Client: The target is a DUF2283 domain-containing protein from unclassified Candidatus Bathyarchaeota.

Target sequence: MAKAKVRMAINPFVAVERALAKAEGKIVAKRISFIDYDEEADVLYVKFKHSKVVDHESLDENGMILASLNEDGEVIGLIIMEASSLVK

Starting binder: SLEELLEELKEFAKSREGLSRGIKLLRRIIKALSKSPPEKEIEDLKDEFEEEVEEIEEALGKLEEEFGEDIDESKSAFKFMAKMVLKKLAQ

Predicted starting complex, target first:
Amino acid sequence: MAKAKVRMAINPFVAVERALAKAEGKIVAKRISFIDYDEEADVLYVKFKHSKVVDHESLDENGMILASLNEDGEVIGLIIMEASSLVK
Amino acid sequence: SLEELLEELKEFAKSREGLSRGIKLLRRIIKALSKSPPEKEIEDLKDEFEEEVEEIEEALGKLEEEFGEDIDESKSAFKFMAKMVLKKLAQ
């Protein structure tokens, strides 16, 4: 089967997998409900649950990977900076 | 340099397209600050950065009126990253 051309400039599932590995288990793998890649900023937006984002938490030392949090403190998404660097 | 990056940031918060570029620029600033730049350079930039963030947040409010919820997550990320920059500048 020929590989389909990806509309996104990067493979988002690889980027998420490698981002979770860099987070060193702070966030367990979750079912993804939405992915949007901002090519201009090189930022990958990932949602696990459709809920309002009210806060963030950095999952690594330099803010490359952010958790998005709802009012209950639940992690409902990720924001992955420099996402292209994760997929080479 | 940090000073050049801050000057670039001042240009981006005026439009939806600028918000995306501003996020990318904030990431570059955070990376630069992680390399422990001279303490004097950090002190000189702190007050200026705080003023620019306040002006940018006001501009983001106007963008939200025009574009609604479509920019909510990008706006939230921008604000969070700006706070990260302020924390690193205070070190």
């Amino acid at each position: 089967m020929a590989k389909a051309k990806v509309r996104m400039a990067i493979n988002p599932f690889v980027a998420v997998e490698r981002a979770l590995a860099k987070a060193e288990g702070k966030i367990v793998a979750k079912r993804i409900s939405f992915i949007d890649y901002d090519e201009e900023a090189d930022v990958l937006y990932v949602k696990f649950k459709h809920s309002k984002v009210v806060d963030h938490e950095s999952l690594d030392e330099n803010g490359m990977i952010l958790a998005s949090l709802n009012e209950d403190g639940e992690v409902i998404g990720l924001i992955i900076m420099e996402a292209s660097s994760l997929v080479k | 340099s940090l000073e050049e990056l801050l000057e670039e940031l001042k240009e981006f918060a005026k439009s939806r397209e600028g918000l995306s570029r501003g996020i990318k620029l904030l990431r570059r600033i955070i990376k630069a600050l992680s390399k422990s730049p001279p303490e004097k350079e950090i002190e000189d930039l702190k007050d200026e950065f705080e003023e620019e963030v306040e002006e940018i947040e006001e501009a983001l409010g106007k963008l939200e009126e025009e574009f609604g919820e479509d920019i909510d997550e990008s706006k939230s990320a921008f604000k969070f990253m700006a706070k990260m920059v302020l924390k690193k500048l205070a070190q």

Consultant: All structures and binding effects here are computed predictions, not measurements.

Client: The first step mutates the binder, S to G at position 20. What happens?

Consultant: S20, in helix 2, hydrogen-bonds to the target's D38. The variant is about level by the score, so the start remains the working design. Glycine only grazes the target's D38 and A41, suggesting that the hydrogen bond is dispensable.

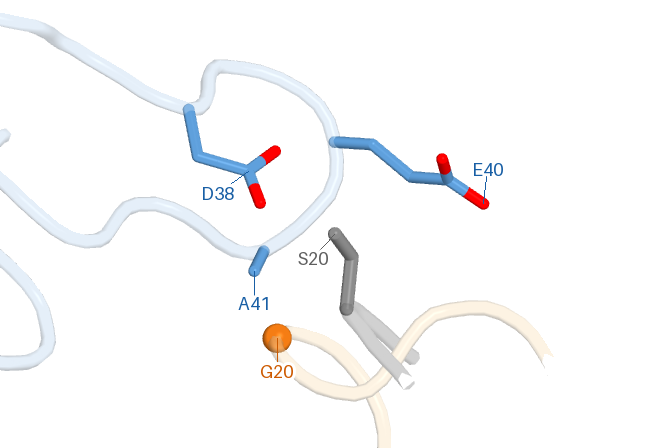
S to G at position 20 near the target's D38, E40 and A41, with the old side chain gray, the new one orange and target residues blue. Here and below, any dashes link polar atoms that lie close in one sampled model; only those that persist from model to model count as bonds in the text.

Client: And K to W at position 24?

Consultant: K24, also in helix 2, rests against the target's A41. The mutation is predicted to impair binding. Tryptophan still touches A41, but the binder's R21 loses its salt bridge to the target's E40. The bulky ring may disturb that pairing.

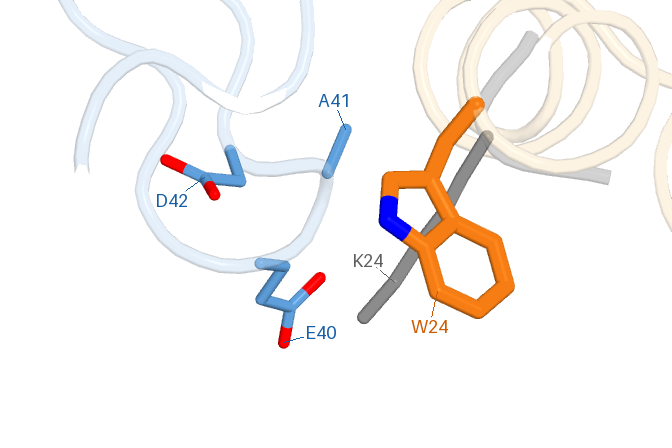
K to W at position 24, with the target's E40, A41 and D42.

Client: What about F to L at position 80?

Consultant: F80, in helix 4, lies against the target's H56, E57 and L66. The leucine variant is a poorer predicted binder. It cannot be placed reliably on the target, so I can only infer that a smaller hydrophobic group fills this site less well.

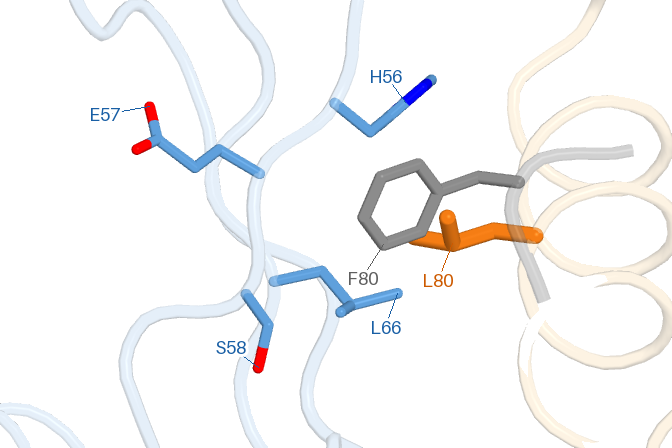
F to L at position 80, with the target's H56, E57, S58 and L66.

Client: How does M to H at position 84 fare?

Consultant: M84, a turn further along helix 4, touches the target's G63. With histidine, the design is far inferior by the score. No trustworthy pose emerges, but a rigid, polar ring may fit poorly where flexible methionine lies against the loop.

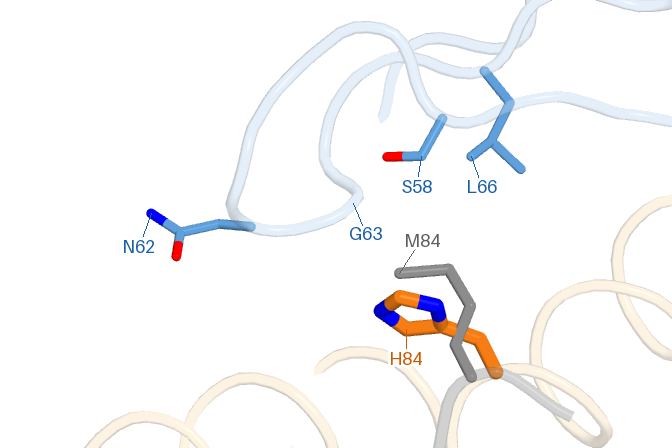
M to H at position 84, with the target's S58, N62, G63 and L66.

Client: Suppose we change K to E at position 31.

Consultant: K31, in helix 2, forms a salt bridge with the target's E82. Predicted binding is essentially unchanged. Two negative charges now sit close together, so this pairing seems to matter little, perhaps because water screens it.

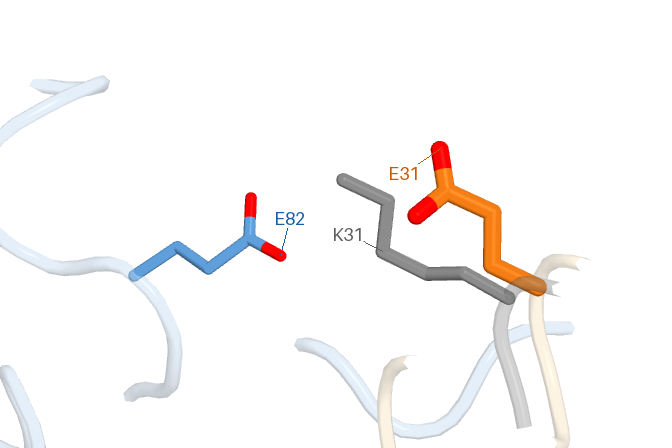
K to E at position 31, with the target's E82.

Client: What does I to P at position 23 do?

Consultant: I23 makes a hydrophobic contact from helix 2 to the target's M81. The variant is predicted to bind much more weakly. Its placement is uncertain. Proline lacks the backbone hydrogen that a helix needs, so it probably distorts helix 2.

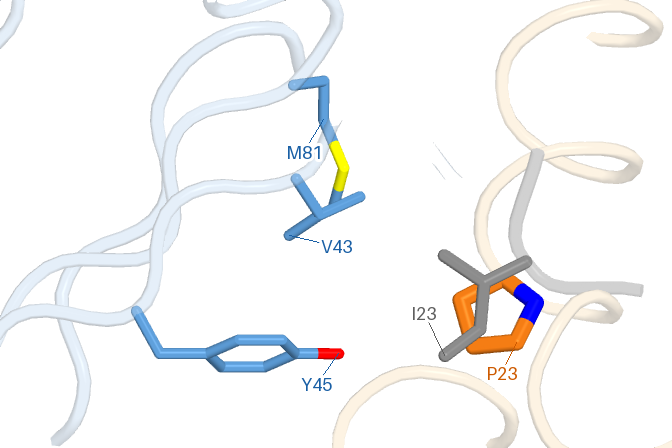
I to P at position 23, the variant laid onto the earlier design's pose, with the target's V43, Y45 and M81.

Client: And F to R at position 80?

Consultant: This replaces the ring that covers the target's H56, E57 and L66. It is predicted to impair binding severely. There is no dependable pose to inspect, though a charged group is plausibly ill suited to lying against L66.

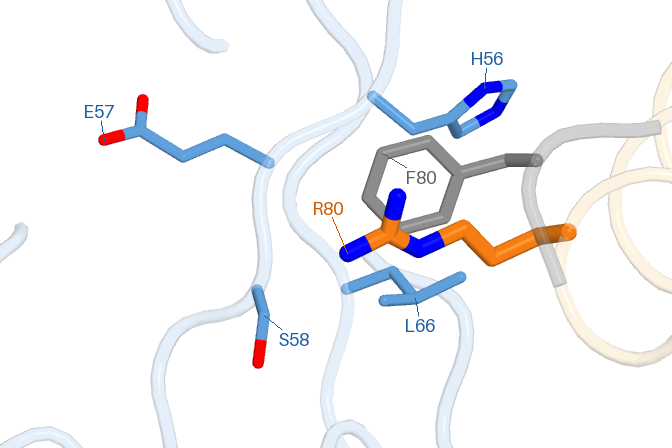
F to R at position 80, with the target's H56, E57, S58 and L66.

Client: What about F to N there?

Consultant: The same ring contacts are at stake, and the result is inferior by the score. The binder shifts, with N80 hydrogen-bonding to the backbone of the target's G63 and touching its L66 and M81. A small polar group apparently cannot replace the broad aromatic surface.

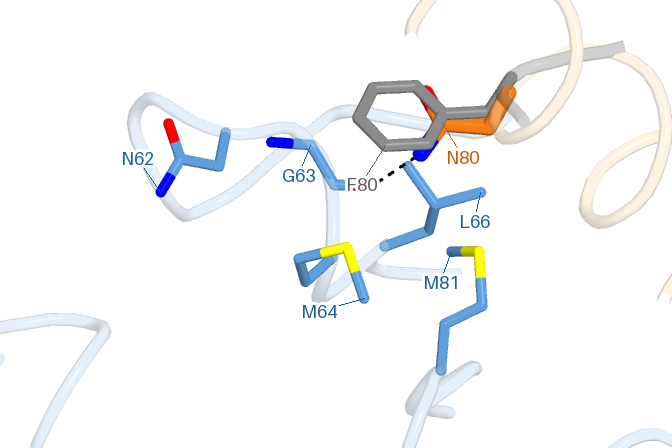
F to N at position 80, the old binder laid onto the new pose, with the target's N62, G63, M64, L66 and M81.

Client: How about R to S at position 27?

Consultant: R27, in helix 2, hydrogen-bonds to the backbone of the target's N62, touches its M64 and M81, and pairs with its E82. The variant is a comparable predicted binder, and the working design stays. Serine keeps only the M81 contact, while the binder's S34 reaches N62. Arginine's network seems less important than it looks.

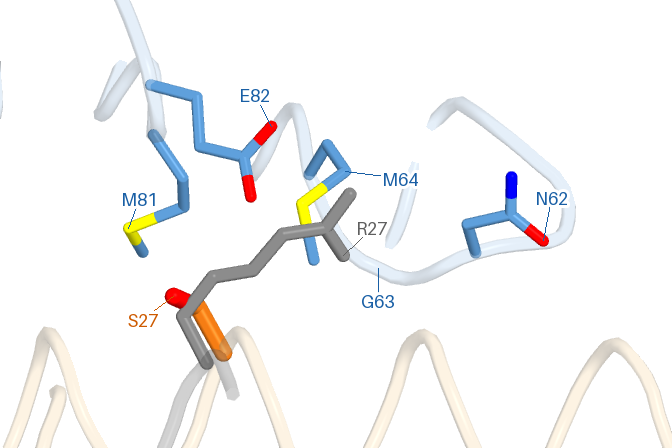
R to S at position 27, with the target's N62, G63, M64, M81 and E82.

Client: What happens with S to E at position 20?

Consultant: This serine is the one bonded to the target's D38. Glutamate makes a far poorer predicted binder, with no reliable pose. Since glycine is tolerated, the likely trouble is added bulk and negative charge near the target's acidic D38 and E40.

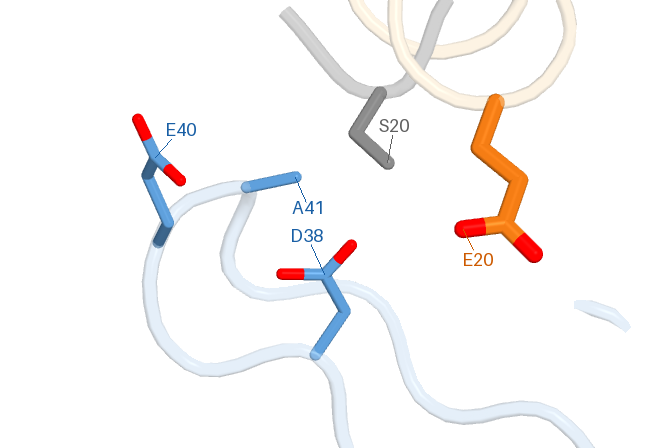
S to E at position 20, with the target's D38, E40 and A41.

Client: And S to K at position 74?

Consultant: S74, in helix 4, hydrogen-bonds to the target's Y45. The variant is predicted to bind much more tightly and becomes the working design. Lysine lies against Y45 and forms a salt bridge with the target's D38, while the backbone of the binder's A77 gains a hydrogen bond to the target's H56. A long chain with a positive tip probably suits an aromatic ring beside an acid.

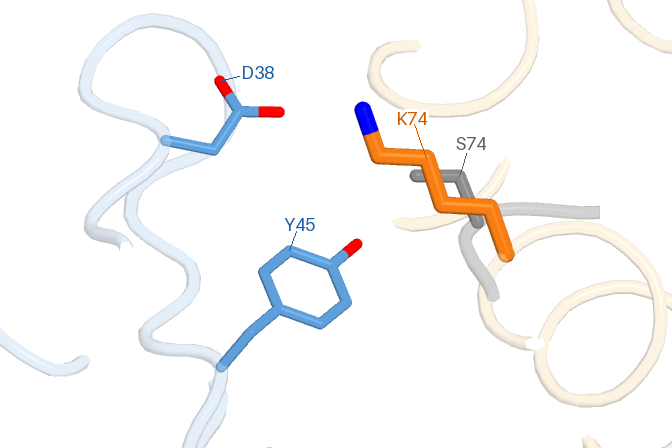
S to K at position 74, with the target's D38 and Y45.

Client: What if that becomes K to P at position 74?

Consultant: K74 touches both Y45 and D38 on the target. Proline is inferior to it by the score. The Y45 contact survives but the salt bridge goes, which may explain the decline, along with possible strain in the helix.

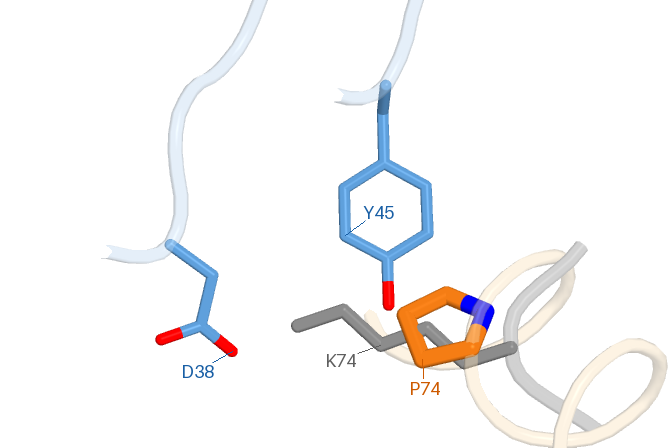
K to P at position 74, with the target's D38 and Y45.

Client: How does F to P at position 80 compare?

Consultant: In the working design, F80 still meets the target's H56, E57 and L66. The variant is a much poorer predicted binder. Proline touches H56 and L66 but not E57, and the binder's I23 leaves the target's M81. Losing the ring and bending helix 4 could both contribute.

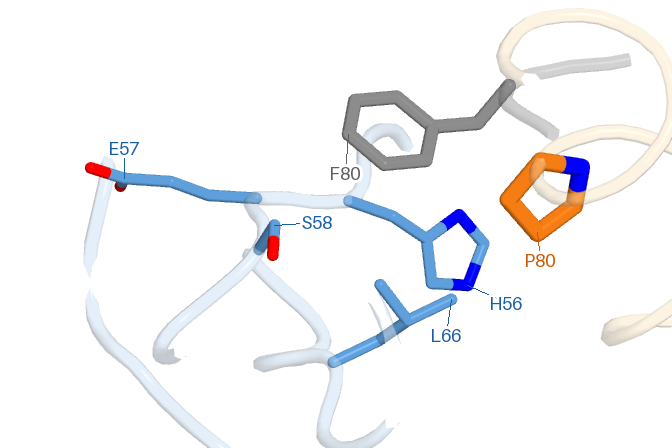
F to P at position 80, with the target's H56, E57, S58 and L66.

Client: And I to V at position 23?

Consultant: I23 sits against the target's M81. Predicted binding holds about steady, and the mutation is not kept. Valine preserves that contact, so a slightly smaller hydrophobic residue seems sufficient. Elsewhere, the binder's S20 gains a hydrogen bond to the target's Y45, and its I30 meets the target's N62.

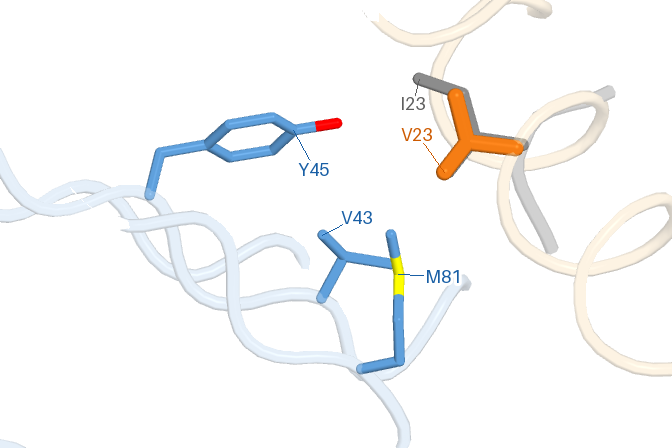
I to V at position 23, with the target's V43, Y45 and M81.

Client: What about E to V at position 52?

Consultant: E52, in helix 3, has no lasting contact with the target. The mutation is predicted to improve binding and joins K74 in the working design. Valine makes no steady contact either. The binder's S20 and I30 gain the same contacts as in the previous step, where they bring no benefit, so contacts do not explain this result.

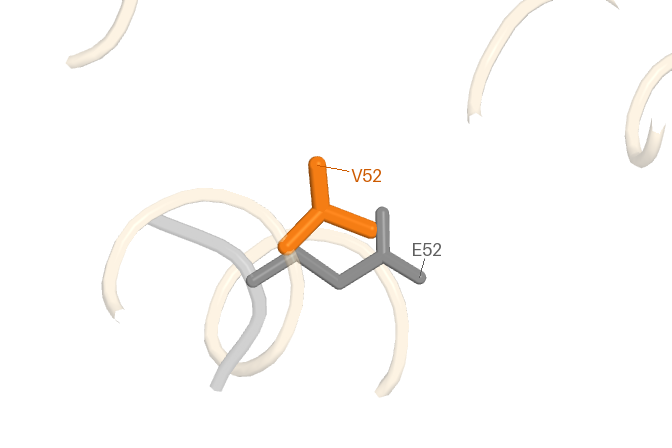
E to V at position 52, with no target residue close enough to be drawn.

Client: And E to P at position 73?

Consultant: On the target, E73 of helix 4 now pairs with K47, hydrogen-bonds to S68 and touches V53 and I79. With proline, the design is predicted to bind far more weakly. It touches only the target's Y45. The lost polar network is a likely cause, though a backbone effect cannot be excluded.

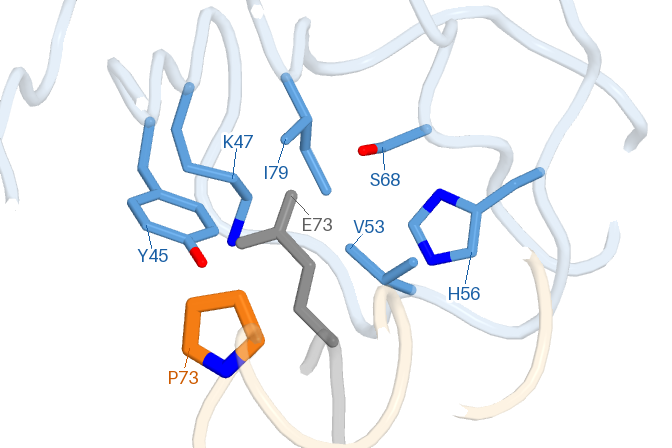
E to P at position 73, with the target's Y45, K47, V53, H56, S68 and I79.

Client: Which design is best overall?

Consultant: The one combining S to K at position 74 with E to V at position 52. It is a far better predicted binder than the start, and its interface is modelled with confidence.

Final sequence: SLEELLEELKEFAKSREGLSRGIKLLRRIIKALSKSPPEKEIEDLKDEFEEVVEEIEEALGKLEEEFGEDIDEKKSAFKFMAKMVLKKLAQ

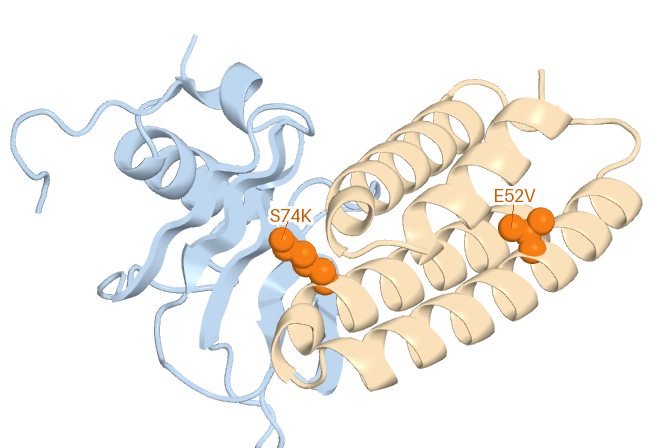
The whole final complex, with the target pale blue, the binder pale orange and side chains that differ from the start as orange spheres.

Client: So what does this target want from a binder?

Consultant: The predictions favor an interface carried by helices 2 and 4. In helix 4, they favor phenylalanine at 80 against the target's H56 and L66, methionine at 84 by its G63, and glutamate at 73 facing its K47 and S68. Lysine is preferred at 74, against the target's Y45, although its salt bridge to D38 is absent from the final model.

In helix 2, they favor a small residue at 20, isoleucine or valine at 23, and lysine over tryptophan at 24. Positions 27 and 31 look tolerant. Away from the interface, valine helps at 52 for unclear reasons. Avoid an acid at 20, histidine at 84, smaller or charged replacements for F80, and proline in either contact helix.